# Substitutions in a minibinder against bacterial pyrroline-5-carboxylate reductase

The target is a bacterial pyrroline-5-carboxylate reductase.

Target sequence: MIGAGNMADALIKGLLGRHVLLPDAVWATNRSNRERLAALQARYSIRGTPTKPALLAASNVLILAVKPKDTLQLLAELEGTVRTDQLTISVIAGIPLAVLEAKLPGVPLIRAMPNTSAAVLASATALTAGLHATDEHVRTATRIFDAVGDTVLVPEEVLDVVTGLSGSGPAYVYRLIEAMIHGGTELGLTGDLARRLAVQTLIGAARMLAESREDPGELRRRVTSPGGTTMAALGVLEDRGFALAVRDAISRAAERAREMAREFGGRDGQDAKR

Starting minibinder: MRGLSPREKRRRLRALRRRLRRAYRRLMRAWQAAVRGEITQREFEAQYYRFLRAKERYLRRVRAVRA

Predicted starting complex, target first:
Amino acid sequence: MIGAGNMADALIKGLLGRHVLLPDAVWATNRSNRERLAALQARYSIRGTPTKPALLAASNVLILAVKPKDTLQLLAELEGTVRTDQLTISVIAGIPLAVLEAKLPGVPLIRAMPNTSAAVLASATALTAGLHATDEHVRTATRIFDAVGDTVLVPEEVLDVVTGLSGSGPAYVYRLIEAMIHGGTELGLTGDLARRLAVQTLIGAARMLAESREDPGELRRRVTSPGGTTMAALGVLEDRGFALAVRDAISRAAERAREMAREFGGRDGQDAKR
Amino acid sequence: MRGLSPREKRRRLRALRRRLRRAYRRLMRAWQAAVRGEITQREFEAQYYRFLRAKERYLRRVRAVRA
């Protein structure tokens, strides 16, 4: 594991908690925050090293979890040192396989796009395979990300849509909960009570959807009686264009992800003209 | 394969690249079918694994031509 941020923490927690790996089999390093690395070692009893060569020597699977701004430096440090018998998985947002493969030729590479819910082992993760990644490499990456949530395999071309849907999706949900809390407090609830009820409502609805596997529209119809309070409330949401606003937000986030990918590819290329 | 001229190697490499591109187009057609609801995500992923095997065959044959 290269990187010791929240994503690294969530992945380590999931792998150990699901018994995919033992703590002795997990190595971590972090370039700039040794305190964060030490916290991971203390929390999970994993191995840590300040040096990337030691981690590379000990690992069959390498996970790149640095911030996008640090990617070019990391790839320069790794160039020529990552072996072609090592699976390399990138969770770095906005860095396409073409960039990774140019710096790590012959290396089996997989992009993974998890989300911030990995911190509670409830990620929605999409995977896509690079040129040298085999079906066994994809199965290995699937096992890793299944430890922190749900995993699907997609073409790279749609990772920007995944970013708009499930990458940014937690923020849309947080914004909805903010609005529900505010609606409750305006009608006389305390802030603590409104938050408690709104969050529990979200948890219950999400569990109903996940466990029943029923269509969301069907679940919605079941709680919507003619002339009832729910029908009246949903009418307001419809009149205000709630569904269109959500669709447009997802589209804008997906387009922003495409813009970032182009900006990174241009910065990396010598012939980029802007 | 051994003893191929540079021109023959280039021809074979181009043919192999065309085969890989056709395999990729089949994968993308499967994706569009999944988008239209004609196949499930699980059925699409089965096609993705078929593409991975076609890609592996491509790489193996490229190495053989260049050897």

All structures and binding outcomes described here are computed predictions, and none has been measured.

## Helix 2 along target Gly130 to Asp135

The first variant carries p.Arg53Tyr in binder helix 2, where the arginine forms a salt bridge with target Asp135. Predicted binding is improved, and this becomes the working design. Tyr53 makes no lasting contact with the target, while binder Tyr24 gains packing against target Glu157. That distant change may contribute, but the local contacts do not explain the gain.

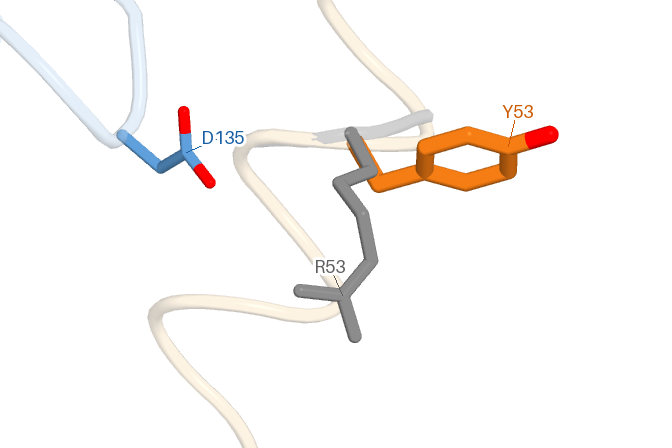
Close-up of p.Arg53Tyr beside target Asp135, with the old side chain gray, the new one orange and the target blue. Only one of the repeated predictions is pictured each time, with dashes for its possible hydrogen bonds; a bond that most other predictions lack is treated as absent in the text.

Next, p.Lys55Gln replaces a helix 2 lysine that hydrogen-bonds to the backbone of target Gly130 and rests against Leu131. By the model, this variant is far less likely to bind, and it is dropped. It cannot be placed reliably on the target, so there are no new contacts to explain the loss.

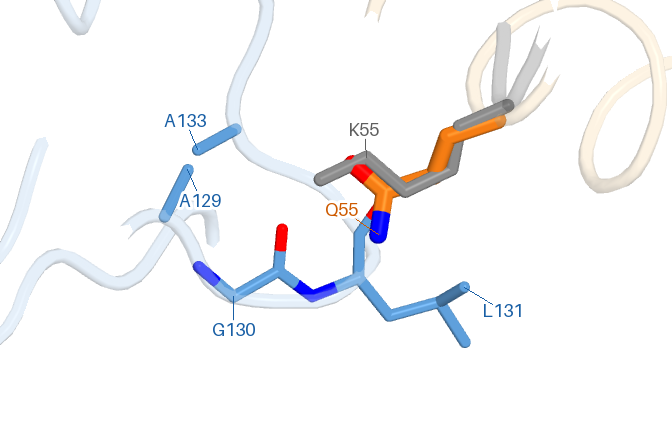
The p.Lys55Gln variant overlaid on the earlier pose, near target Ala129, Gly130, Leu131 and Ala133.

The substitution p.Tyr53Lys puts a positive charge where the binder's tyrosine has no stable partner. The variant underperforms in silico, so Tyr53 stays. Lys53 only grazes target Asp135, and binder Tyr24 loses its packing on target Glu157. A charge merely near the aspartate appears to offer little.

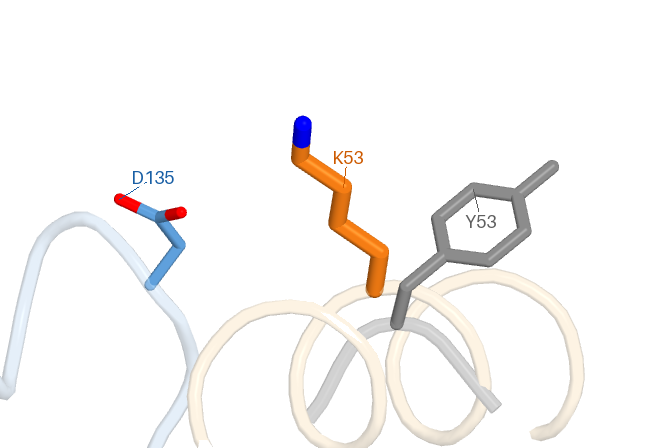
Close-up of p.Tyr53Lys beside target Asp135.

Another variant combines p.Tyr53Lys, p.Lys55Gln and p.Leu59Val. Beforehand, binder Tyr53 has no lasting contact, Lys55 engages target Gly130 and Leu131, and binder Leu59 lies against target Leu131 and His132. The combination is predicted to bind more tightly, and all three substitutions are carried forward.

Lys53 now forms a salt bridge with target Asp135. Gln55, whose amide can both donate and accept hydrogen bonds, bonds to the backbone of target Gly130 and Leu131 and retains the packing on Leu131. Val59 keeps the leucine's partners, while binder Gln41 loses packing on target Val152. Two substitutions that were unfavorable alone thus belong to a favorable set. The smaller valine may let the helix settle differently against the loop, but no variant isolates its effect.

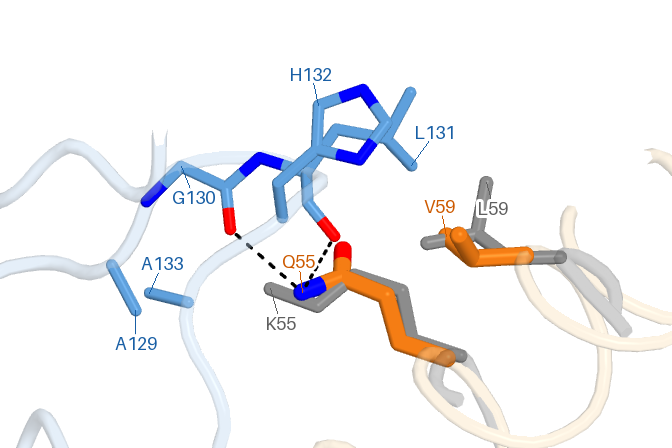
Close-up of p.Lys55Gln and p.Leu59Val along target Ala129 to Ala133.

Also in helix 2, p.Gln41Ile, p.Leu52His and p.Gln55Ile are made together. The glutamines hydrogen-bond to the target backbone, Gln41 at Leu153 and Gln55 at Gly130 and Leu131, while binder Leu52 sits against target Asp135 and Val138. Predicted binding is sharply reduced, and the working design stands. No dependable pose emerges. Isoleucine side chains cannot make those hydrogen bonds, and histidine brings polarity beside a valine, so any of the three could be responsible.

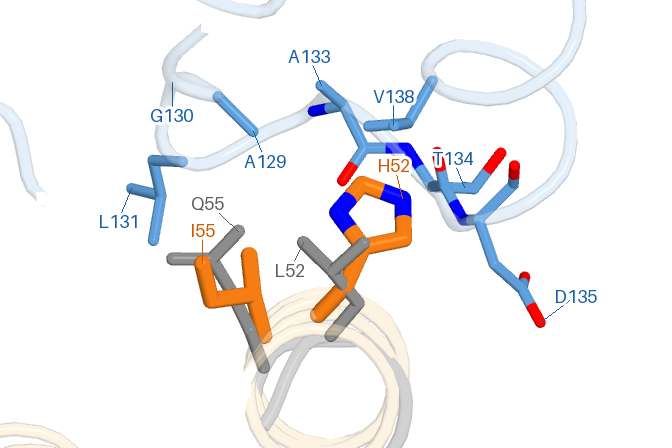
The p.Leu52His and p.Gln55Ile substitutions overlaid on the earlier pose, near target Gly130, Leu131, Asp135 and Val138.

## Helix 2 aromatics and the loop contact

The substitution p.Tyr49Phe removes the hydroxyl from a binder ring that lies against target Asp135, Val138, Arg139 and Leu153. This variant is predicted to bind more weakly and is not kept. Phe49 touches the same residues, so the contacts leave the loss unexplained. Possibly the hydroxyl suits the polar surroundings of the aspartate and arginine.

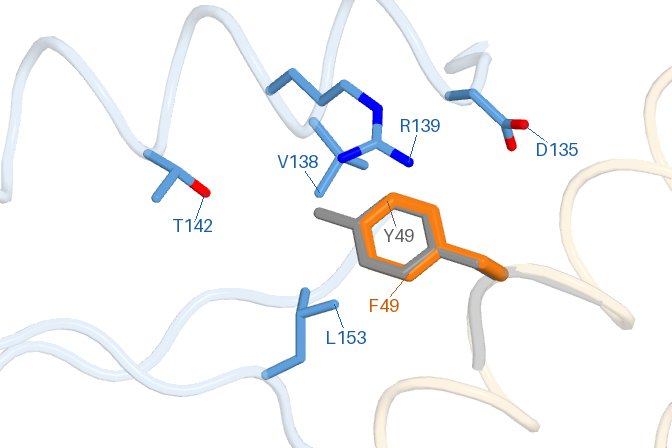
Close-up of p.Tyr49Phe among target Asp135, Val138, Arg139, Thr142 and Leu153.

With p.Gln55Lys, the starting residue replaces the glutamine bonded to the backbone of target Gly130 and Leu131. Predicted binding is reduced, and Gln55 remains. The lysine bonds to the backbone of target Ala129 and Gly130 instead and still leans on Leu131, while binder Tyr24 loses its packing on target Glu157. Glutamine is therefore favored alongside binder Lys53 and Val59, although lysine was favored alongside Tyr53 and Leu59. The preference seems to depend on the neighbors.

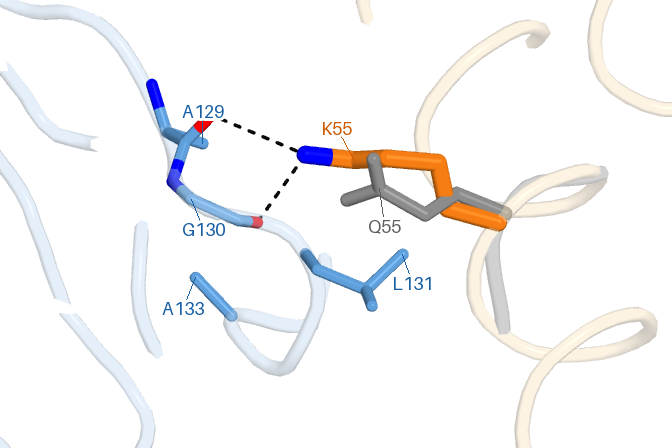
Close-up of p.Gln55Lys near target Ala129, Gly130, Leu131 and Ala133.

The next variant pairs p.Phe44Trp with p.Gln55Val. Binder Phe44 rests on target Pro155, and binder Gln55 holds the target loop at Gly130 and Leu131. The pair underperforms badly in silico and is discarded. The model finds no trustworthy arrangement of the complex. Tryptophan may crowd the proline, and valine gives up the side-chain hydrogen bonds, but these effects cannot be separated.

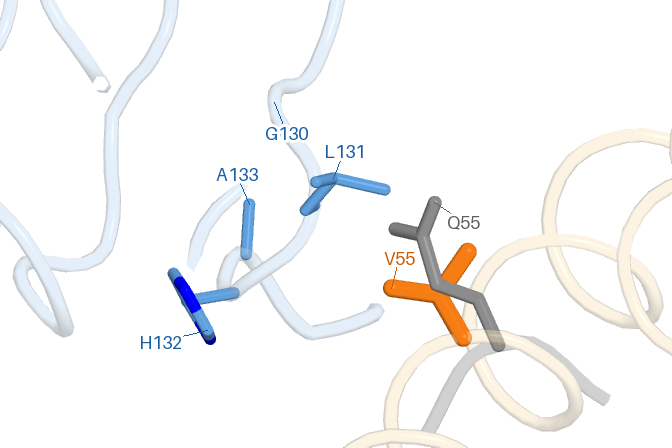
Close-up of p.Gln55Val beside target Gly130, Leu131, His132 and Ala133.

## Helix 1 and the periphery

Toward the binder's N-terminus, p.Arg2Pro changes a loop residue with no stable target contact, and p.Leu20His changes a helix 1 residue that just brushes target Leu131. The variant outperforms the working design in silico and takes its place. Pro2 has no lasting partner either, and His20 contacts Leu131 as lightly as the leucine did. The contacts do not account for the gain, and neither substitution can be credited alone.

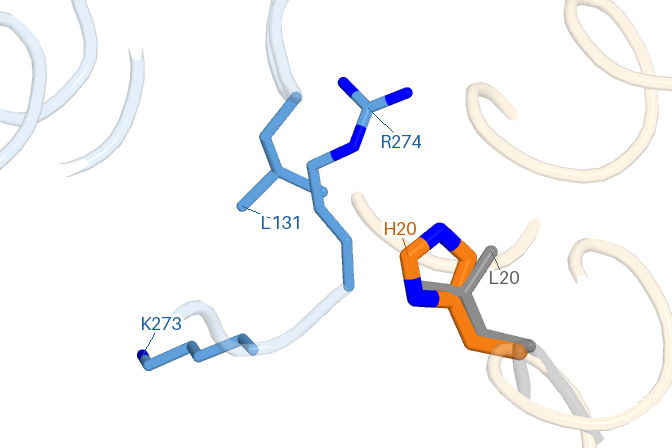
Close-up of p.Leu20His with target Leu131, Lys273 and Arg274.

The substitutions p.Arg12Leu in helix 1 and p.Arg61Lys in helix 2 replace binder arginines that have no persistent contact with the target. Predicted binding is essentially unchanged, and neither is adopted. The new side chains also stay out of the interface, which probably explains the tolerance. Binder Tyr48 gains packing on target Val154 without evident benefit.

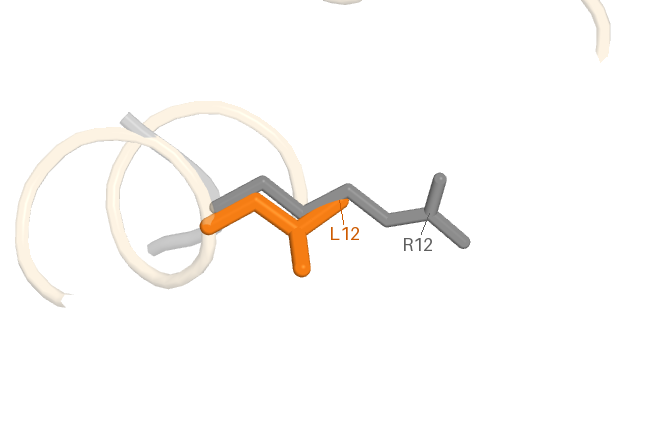
Close-up of p.Arg12Leu, with no target residue near enough to draw.

## The target strands and outlying binder positions

In helix 2, p.Glu45Lys comes with p.Tyr48Gln. Binder Glu45 lies against target Leu153 and hydrogen-bonds to its backbone. Binder Tyr48 hydrogen-bonds to target Thr128 and the Ala129 backbone, and packs against Ala129 and Leu153. The model rates this variant much less likely to bind, so it is set aside. Its placement on the target is uncertain. Lysine cannot accept a hydrogen bond as glutamate can, and glutamine lacks the ring that spans the two strands, so either could underlie the loss.

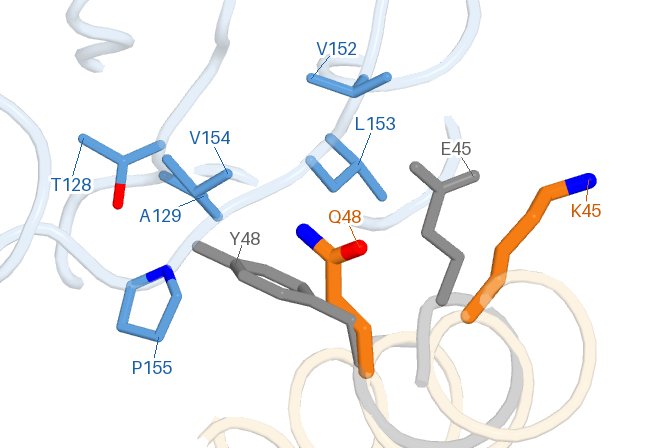
The p.Tyr48Gln and p.Glu45Lys substitutions overlaid on the earlier pose, near target Thr128, Ala129 and Val152 to Pro155.

The pairing of p.His20Ile and p.Tyr48Leu puts aliphatic side chains at the binder's light contact with target Leu131 and at its bridge across target Thr128, Ala129 and Leu153. Predicted binding is greatly reduced, and the working design is retained. No reliable complex is modelled. Leucine is hydrophobic but lacks tyrosine's reach and hydroxyl, a plausible cause, although the substitution at position 20 may contribute.

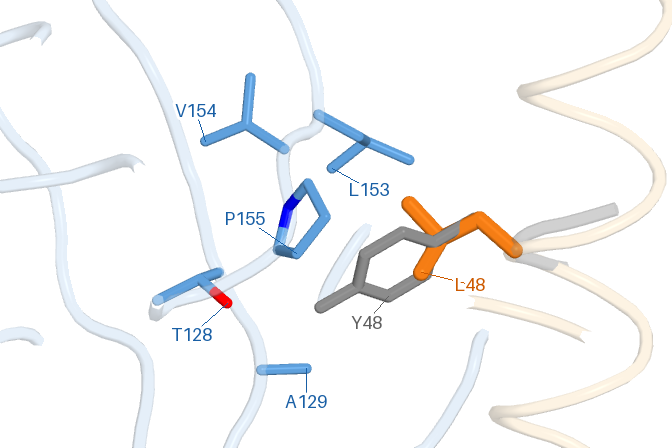
The p.Tyr48Leu substitution overlaid on the earlier pose, near target Thr128, Ala129 and Leu153 to Pro155.

Another variant carries p.Ser5Pro in the binder's N-terminal loop, with p.Arg12Leu and p.Arg19Gln in helix 1. None of the old residues holds a contact with the target. The variant performs about as well as the working design in silico and is not carried forward. The replacements find no stable partners, which suggests that these positions matter little to the interface.

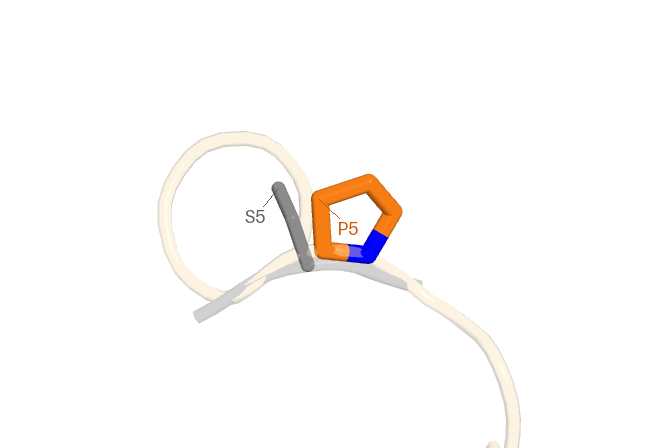
Close-up of p.Ser5Pro, with no target residue within drawing distance.

The substitutions p.His20Gln, p.Phe44Val and p.Tyr48Ile span both binder helices. The histidine skims target Leu131, the phenylalanine covers target Pro155, and the tyrosine engages target Thr128, Ala129 and Leu153. This variant is predicted to bind far more weakly and is dropped. The model settles on no convincing pose. Short, branched side chains probably cannot fill the space left by the rings. Every variant lacking Tyr48 fares very poorly, although none changes it alone.

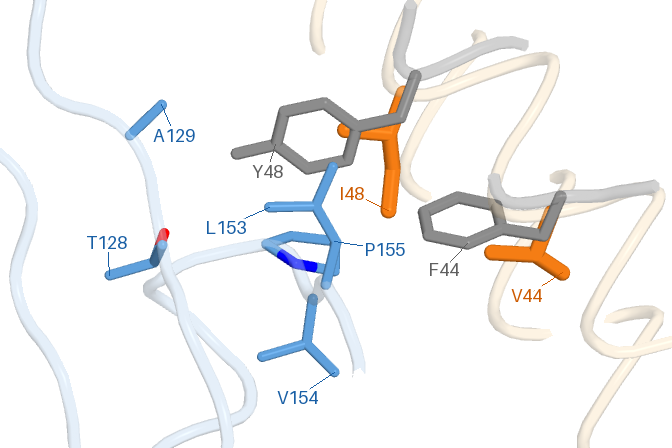
Close-up of p.Tyr48Ile and p.Phe44Val near target Thr128, Ala129 and Leu153 to Pro155.

## The whole interface

The best design carries p.Arg2Pro, p.Leu20His, p.Arg53Lys, p.Lys55Gln and p.Leu59Val relative to the start. Its predicted binding is greatly improved, and its interface is modelled with confidence.

Best design: MPGLSPREKRRRLRALRRRHRRAYRRLMRAWQAAVRGEITQREFEAQYYRFLKAQERYVRRVRAVRA

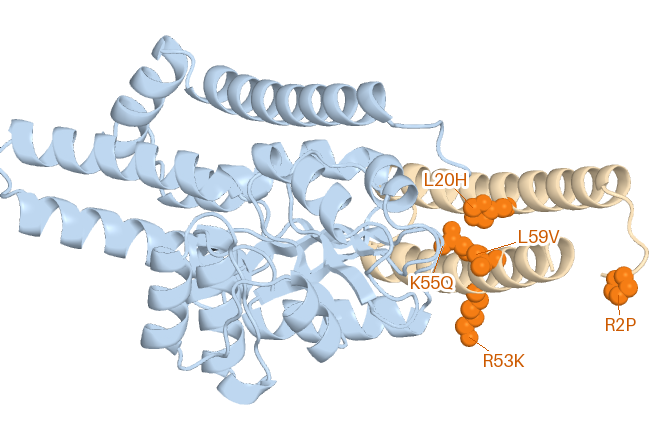
The whole final complex, with the target pale blue, the binder pale orange and side chains that differ from the start as orange spheres.

The predictions favor a binder that combines aromatic packing with hydrogen bonds to the target's backbone. At the target strands, that means a tyrosine at binder position 48 reaching Thr128 and Ala129, with polar Gln41 and Glu45 bonding to the backbone of target Leu153. Binder Met28, Trp31 and Phe44 provide hydrophobic cover for target Pro155. Binder Tyr24 engages target Glu157, and its packing there tracks several outcomes, though positions 24, 28 and 31 are never varied.

Against the target helix bearing Asp135 and Val138, the predictions prefer tyrosine to phenylalanine at binder position 49, alongside Leu52. At the target's Gly130 and Leu131, they favor a hydrogen-bonding side chain at binder position 55, specifically glutamine when Lys53 and Val59 accompany it. A salt bridge from position 53 appears dispensable and is not among the best design's modelled contacts.

The predictions disfavor combinations that remove binder Tyr48, resize Phe44 or put a branched hydrophobic residue at position 55. They tolerate the substitutions tried away from the interface, and they suggest judging those near the target loop together with their neighbors.